User: The target is a bacterial DUF7768 domain-containing protein: MTNKEYRPLVYICSKYRGDIKTNVENARKYCRFAIENMTIPIAPHLLYPQFMNDDDPNERYLAVHTINYVLLGKCRVLWVFGKEFSDGMQREIDIAKRRKMKIRYFSEEKEEQA

The starting antibody Fv is: VH: QVQLQQSGPRLVRPSQTLSLTCAISGDSISDWRNKWSWIRQSPSRGLEWLGRTRVGVEDGNKYAVSVESRITVNPDTSRNQFTLQLNSVTPEDTALYYCARSLSLLGGASYFDYWGQGTLVTVSS VL: QSALTQPASVSGSPGQSITISCTGTSSNLGRRSYVHWYQQHPDKAPKVLLYENSKRASGVSSRFSGSKSGNTASLTISGLQAEDQADYHCQSYDRSLGLVFGGGTKLTVL

Backbone model:
Amino acid sequence: MTNKEYRPLVYICSKYRGDIKTNVENARKYCRFAIENMTIPIAPHLLYPQFMNDDDPNERYLAVHTINYVLLGKCRVLWVFGKEFSDGMQREIDIAKRRKMKIRYFSEEKEEQA
Amino acid sequence: QVQLQQSGPRLVRPSQTLSLTCAISGDSISDWRNKWSWIRQSPSRGLEWLGRTRVGVEDGNKYAVSVESRITVNPDTSRNQFTLQLNSVTPEDTALYYCARSLSLLGGASYFDYWGQGTLVTVSS
Amino acid sequence: QSALTQPASVSGSPGQSITISCTGTSSNLGRRSYVHWYQQHPDKAPKVLLYENSKRASGVSSRFSGSKSGNTASLTISGLQAEDQADYHCQSYDRSLGLVFGGGTKLTVL
């Protein structure tokens, strides 16, 4: 069976906060990498900041604890990029472990780690 | 390195419009991750956030309730700058005005990491 | 009238610790709210000191710490030094008013 017609949803787990400009650029590259590896990437940190008011604590809670939580549950696999994990990344990893989701770890250079 | 450089008149008469400009270097006003605010400071009220703009996002302009009927914050993408217009000023609008940047943070609350040098605007006859 | 209430002034001697309070309501300093703190020396723009209640900005000494409990946030400065003499402002978000600052606190050392 070929992969031409099927691409699993994968959740892209990478840094956003800190050096936001660099982290966003890297996340886009990780999404491109995911497309090249026959998946459909989901990267909420590239999307929701464009229309959510993160000054408002209720909108922050909705983004982190509802939207991302639901989207993670719709994905087949969690793909984690980088060697240092932010609090948000660790939360997503912990959820994935609790759900017994497949987790793949990559360096920032997109090399899979043991 | 991000720098915010302010310009504009220092004296404005009552009932006129206060207009200030903030020129940005080392960053882009068009980056949707950036929020560009005006904040003023007076002895009687301390620091007051007035409003902000974000280019290329839904509902990118937000204004403080206290001034929302009189304020406009506009980006100028061609000059990499943004402006404050505050209409119908009174002596109570006399203050030190700052422009400032904050970043859109998913899951975190924005704080103002870069500030202009400030412009003291006096509103008097 | 500031949406967040700070004491107008506090003072301390070099080497001592002091605490600056910032009191609000459930609409601006409640359970899910974040407070930020800014330090402002005379004739200078404010500079972020602490963000998200207790996280220190880059380059800020560990002598500065923050907490939030109930509708009150606190900035604590230990081992006071002369250069700590400045104005200190708290900031949060009010659902009705937008971004709000405290009235500011002037810290005098000695």

Where do they meet?

Reply: The heavy chain covers Tyr16, Ile20, Lys21, Pro49, Gln50 and Asp54, while the light chain reaches Arg17 and several residues from Asn53 to Tyr61. Target residues have no prefix; antibody residues carry H: or L: and are numbered sequentially along each chain. Every structure and binding outcome here is computed, not measured.

User: What happens with H:Trp32→Ile and L:Arg95→Gln?

Reply: H:Trp32 rests on Pro49 and Gln50, and L:Arg95 grazes Asp56 and Asn58. Predicted affinity decreases. The design has no reliable modelled placement, so its contacts cannot tell us why.

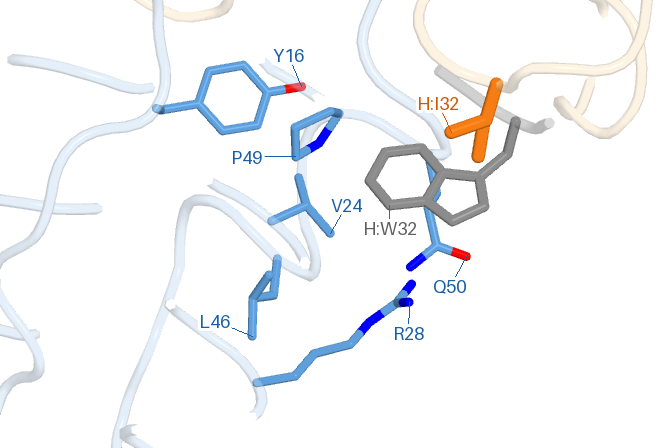
H:Trp32→Ile near Pro49 and Gln50, with the old side chain gray, the new one orange and target residues blue. Here and below, any dashes link polar atoms that lie close in one sampled model; some don't hold up in repeat predictions, and the text doesn't count them.

User: What about H:Leu105→Glu and H:Leu106→Tyr?

Reply: In CDR-H3, H:Leu105 touches Ile20 and hydrogen-bonds through its backbone to Asp54; H:Leu106 meets Tyr16, His45 and Pro49. The pair is predicted to stabilize the complex, and this design becomes the parent for further substitutions. The glutamate forms a salt bridge with Arg17. The tyrosine adds Pro44, Tyr48 and Ala63 and hydrogen-bonds to Asn68. Charge pairing and a fuller pocket may both contribute.

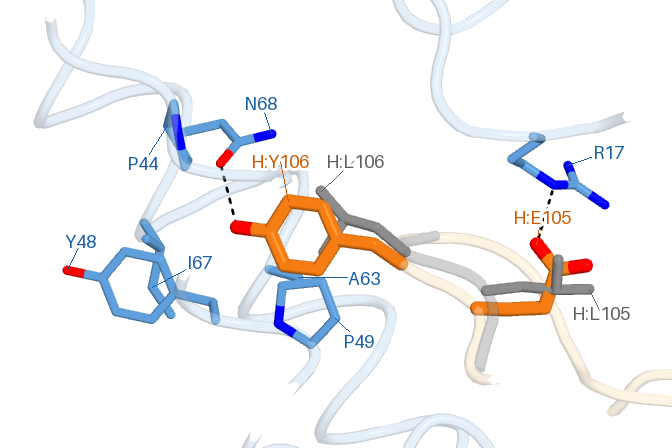
H:Leu106→Tyr and H:Leu105→Glu with Arg17, Tyr48 and Asn68.

User: And H:Ser110→Thr?

Reply: H:Ser110 hydrogen-bonds to Asp54 through both backbone and side chain. Predicted affinity decreases. Threonine bonds to Asp55 instead, and H:Asn34 loses its bond to Lys21. The extra methyl group may shift the loop away from a better fit.

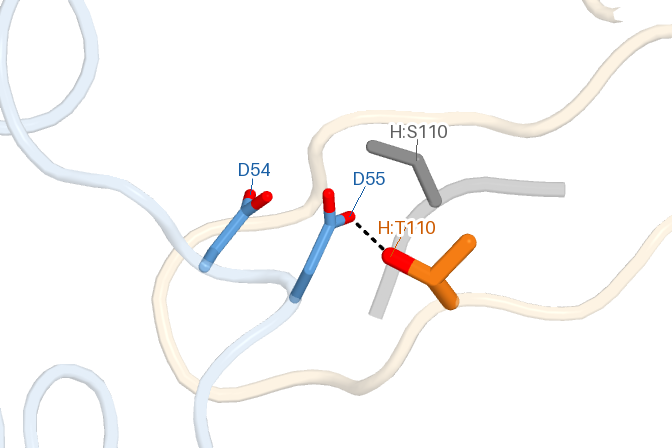
H:Ser110→Thr beside Asp54 and Asp55.

User: How do H:Val57→Ser and L:Leu99→Asn fare?

Reply: The valine lies against Gln50, the leucine against Asp55. These substitutions are predicted to destabilize the complex. Serine bonds to the Gln50 backbone, while asparagine hardly reaches Asp55. One new hydrogen bond apparently does not repay the lost packing.

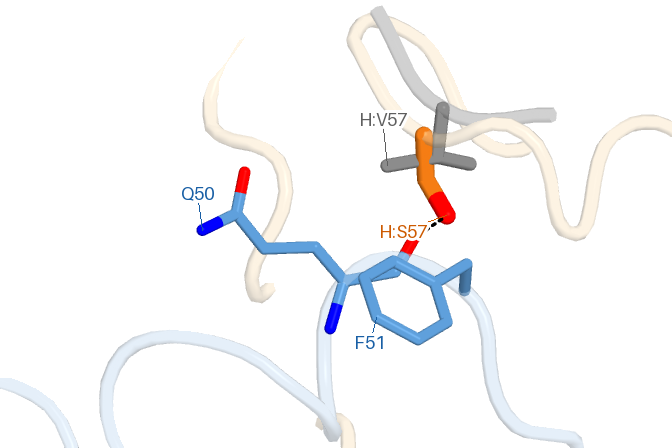
H:Val57→Ser near Gln50 and Phe51.

User: What do H:Trp32→Leu and H:Lys35→His do?

Reply: In CDR-H1, the tryptophan covers Pro49 and Gln50, and the lysine pairs with Asp54 and Asp55. Predicted affinity decreases sharply. Leucine keeps only Gln50, and histidine finds no lasting partner. Being shorter and mostly neutral, it probably cannot replace lysine, though the lost ring may matter too.

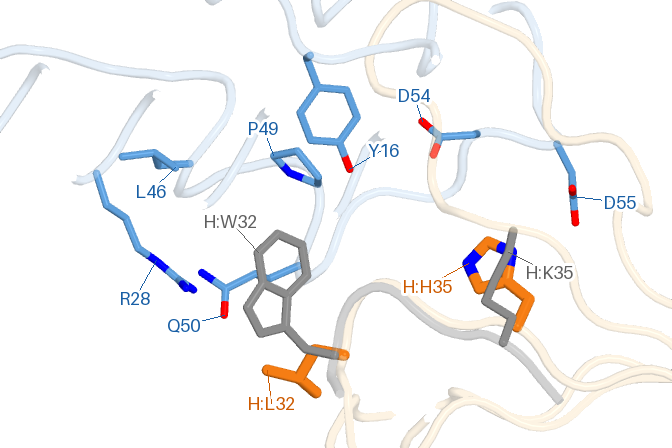
H:Trp32→Leu and H:Lys35→His with Pro49, Gln50, Asp54 and Asp55.

User: What about H:Asp27→Gly, L:Arg32→Phe, L:Ser33→Tyr and L:Leu99→Phe?

Reply: H:Asp27 pairs with Lys21, L:Arg32 contacts Arg60 and Tyr61, L:Ser33 skims Pro57 and Arg60, and L:Leu99 touches Asp55. The set is predicted to destabilize the complex greatly. No dependable arrangement emerges, so a lost salt bridge and crowding by three new rings are only possible explanations.

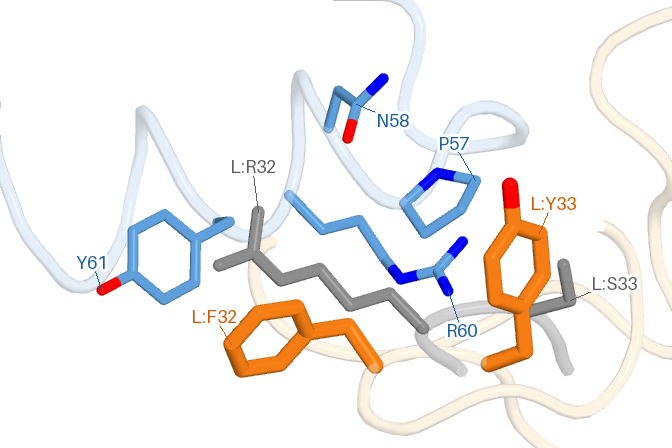
L:Arg32→Phe and L:Ser33→Tyr near Pro57, Arg60 and Tyr61.

User: And H:Arg33→Asn, H:Glu58→Asp, H:Glu105→Ile and H:Tyr106→Phe?

Reply: H:Arg33 lies along Ile20, Lys21 and Val24 and pairs with Glu25; H:Glu58 grazes Gln50. H:Glu105 bridges to Arg17, and H:Tyr106 bonds to Asn68. Predicted affinity decreases. H:Asn33 bonds to Tyr16, H:Asp58 still grazes Gln50, H:Ile105 touches Arg17 and Ile20, and H:Phe106 keeps the pocket contacts. Losing both salt bridges and the Asn68 bond plausibly contributes.

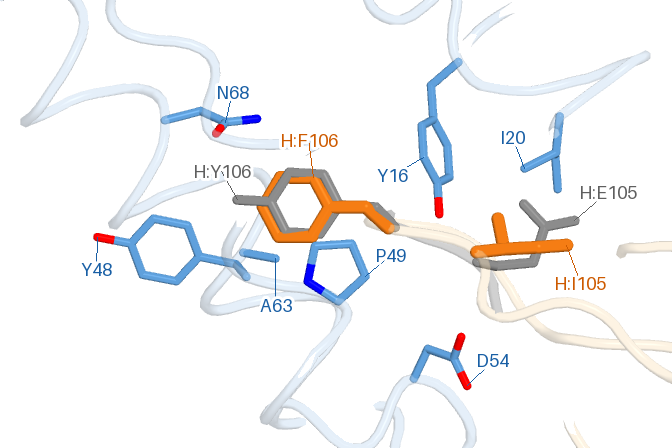
H:Tyr106→Phe and H:Glu105→Ile with Ile20, Tyr48 and Asn68.

User: What follows from H:Leu103→Gln and H:Glu105→Gly?

Reply: The leucine sits on Ile20, and the glutamate engages Arg17 and Asp54. The pair is predicted to destabilize the complex. Glutamine still reaches Ile20, but glycine retains only the backbone bond to Asp54. H:Asp27 and H:Asp31 also stop pairing with Lys21, so lost salt bridges are a likely cause.

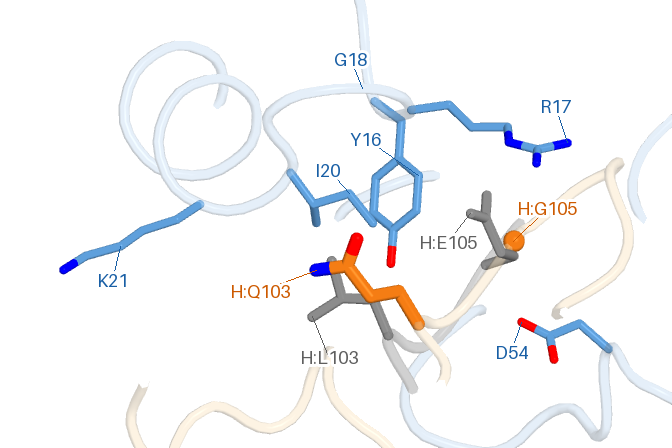
H:Glu105→Gly and H:Leu103→Gln near Arg17, Ile20 and Asp54.

User: How about H:Glu58→His, H:Tyr106→Gln, H:Ser110→Arg and L:Arg95→Leu?

Reply: In the parent, these respectively graze Gln50, fill the pocket, bond to Asp54 and pair with Asp56. Predicted affinity decreases. Histidine contacts Gln50 and Phe51, arginine bonds to the Gly18 backbone, and leucine meets Pro57. Glutamine keeps only Tyr16, Pro49 and Ala63. The emptier pocket and lost aspartate contacts probably outweigh the gains.

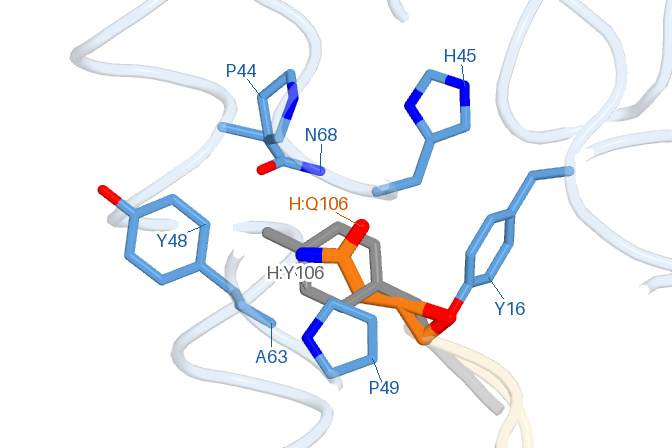
H:Tyr106→Gln among Tyr16, Pro49, Ala63 and Asn68.

User: And H:Leu103→Val with L:Ser33→Ile?

Reply: H:Leu103 touches Ile20, while L:Ser33 just reaches Pro57 and Arg60. Predicted affinity decreases steeply. Valine still meets Ile20, and isoleucine rests on Pro57. Some hydrogen bonds rearrange, with L:Tyr93 releasing Asn53, but the contacts do not explain so large a drop.

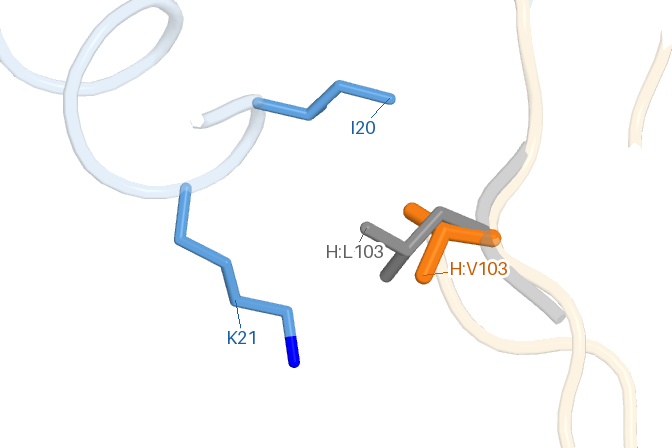
H:Leu103→Val beside Ile20 and Lys21.

User: What about H:Val57→Asn, H:Ser104→Met, L:Arg95→Tyr and L:Leu99→Arg?

Reply: H:Val57 touches Gln50, H:Ser104 bonds to Tyr16 and the Pro49 backbone, L:Arg95 pairs with Asp56, and L:Leu99 meets Asp55. Predicted affinity increases, and all four enter the parent. Methionine keeps its backbone bond to Tyr16 and lies against Pro49 and Asp54. Tyrosine spans Asp56 to Asn58, arginine adds a salt bridge to Asp55, and asparagine only skims Gln50. Broader packing and the new charge pair may help, but neither is isolated.

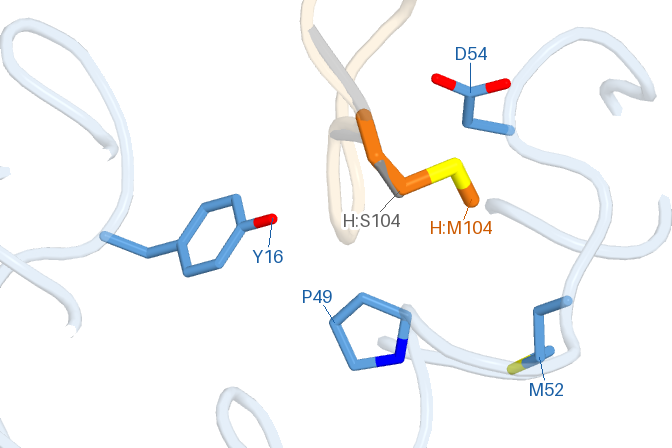
H:Ser104→Met with Tyr16, Pro49, Met52 and Asp54.

User: How do H:Tyr106→Phe and L:Glu52→Gln fare?

Reply: The tyrosine hydroxyl bonds to Asn68, and the glutamate pairs with Arg17. Together the substitutions are predicted to destabilize the complex. Phenylalanine preserves the packing without that bond. Glutamine hydrogen-bonds to Arg17, which loses its salt bridges to both L:Glu52 and H:Glu105. This suggests that matching shape is not enough without the polar partners.

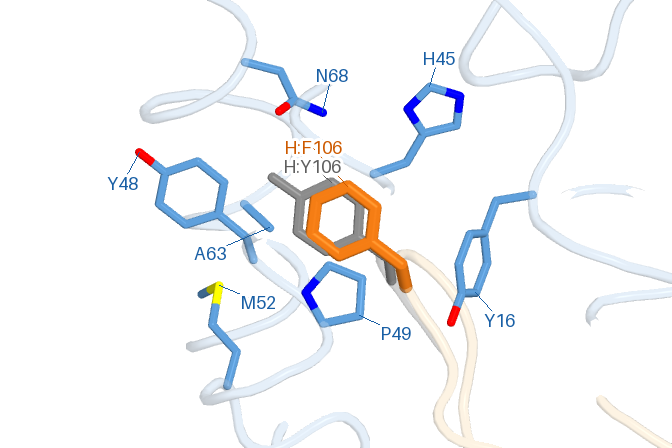
H:Tyr106→Phe among Tyr16, His45, Tyr48 and Asn68.

User: And H:Arg33→Leu?

Reply: The arginine lies across Ile20, Lys21 and Val24 and bonds to the Lys21 backbone. This substitution is predicted to stabilize the complex and joins the parent. Leucine covers the same three residues without the hydrogen bond. The patch probably prefers a nonpolar partner that brings no positive charge near Lys21.

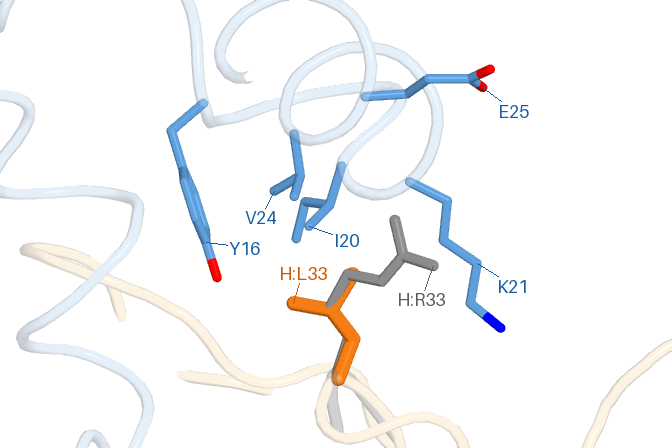
H:Arg33→Leu near Ile20, Lys21 and Val24.

User: What do H:Asp27→Tyr, H:Asn34→Ser, H:Glu105→Asp and L:Lys55→Tyr do?

Reply: H:Asp27 and H:Asn34 hold Lys21, H:Glu105 pairs with Arg17, and L:Lys55 puts a like charge near Arg17. Predicted affinity decreases greatly. H:Tyr27 merely leans on Lys21, H:Ser34 has no steady contact, and the shorter H:Asp105 meets Tyr16, Ile20 and Asp54 but misses Arg17. H-bonds from L:Tyr55 to Arg17 and Asp87 apparently cannot offset these losses.

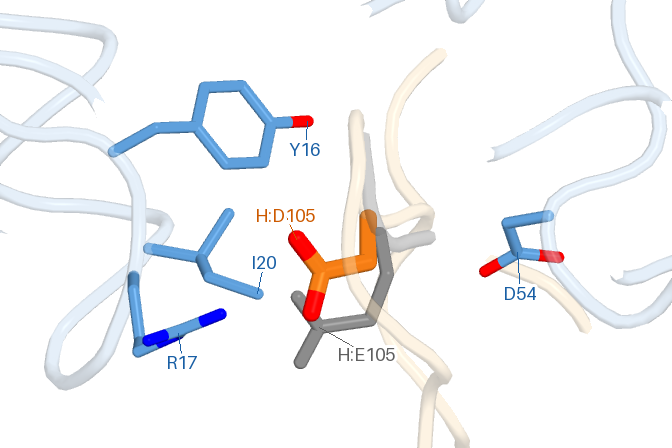
H:Glu105→Asp with Tyr16, Arg17, Ile20 and Asp54.

User: What about H:Met104→Ser, H:Glu105→Leu, H:Tyr106→Leu and L:Tyr95→Arg?

Reply: H:Met104 rests on Pro49 and Asp54, H:Glu105 pairs with Arg17, H:Tyr106 fills the pocket, and L:Tyr95 touches Pro57. Restoring these starting residues is predicted to destabilize the complex. L:Arg95 pairs with Asp56, but H:Ser104 loses Asp54, H:Leu105 loses Arg17, and H:Leu106 loses Tyr16 and Asn68. The thinner CDR-H3 contacts are the likely reason.

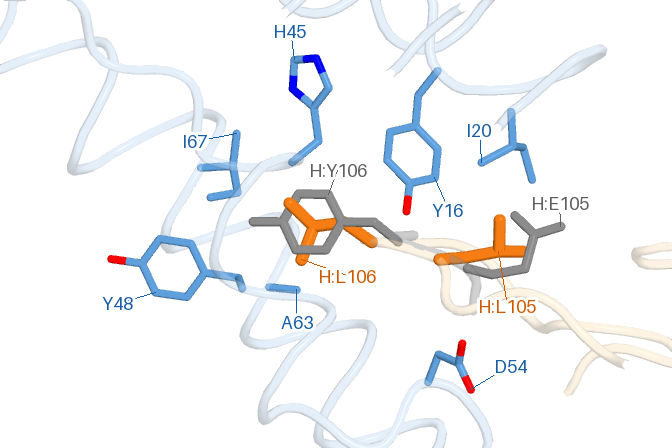
H:Tyr106→Leu and H:Glu105→Leu near Tyr16, Ile20, Tyr48 and Asp54.

User: Which design is best overall?

Reply: It is the parent that gains H:Leu33: VH: QVQLQQSGPRLVRPSQTLSLTCAISGDSISDWLNKWSWIRQSPSRGLEWLGRTRVGNEDGNKYAVSVESRITVNPDTSRNQFTLQLNSVTPEDTALYYCARSLMEYGGASYFDYWGQGTLVTVSS VL: QSALTQPASVSGSPGQSITISCTGTSSNLGRRSYVHWYQQHPDKAPKVLLYENSKRASGVSSRFSGSKSGNTASLTISGLQAEDQADYHCQSYDYSLGRVFGGGTKLTVL

It carries H:Arg33→Leu, H:Val57→Asn, H:Ser104→Met, H:Leu105→Glu, H:Leu106→Tyr, L:Arg95→Tyr and L:Leu99→Arg. Its predicted affinity is far above the starting design's, and its interface is modelled with confidence.

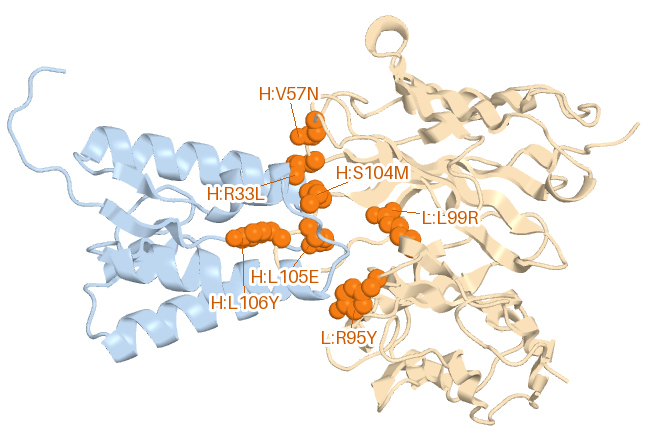
The final complex, with the target pale blue, the binder pale orange and side chains that differ from the start as orange spheres.

User: What does this target want from a binder?

Reply: The predictions favor tyrosine at H:106, filling the pocket and bonding to Asn68, and glutamate at H:105, long enough to reach Arg17. They favor complementary charges nearby: L:Glu52 for Arg17, H:Asp27 and H:Asp31 for Lys21, H:Lys35 for Asp54 and L:Arg99 for Asp55. Packing comes from H:Trp32 and H:Met104 on Pro49, and from leucines at H:33 and H:103 on Ile20, while a small serine suits H:110.

Designs that remove the H:106 hydroxyl, shrink H:32 or H:103, or strip acidic partners from Arg17 and Lys21 have lower predicted affinity, so those changes look best avoided. Only H:Arg33→Leu and H:Ser110→Thr occur alone; the other preferences are inferred from combined substitutions and modelled contacts.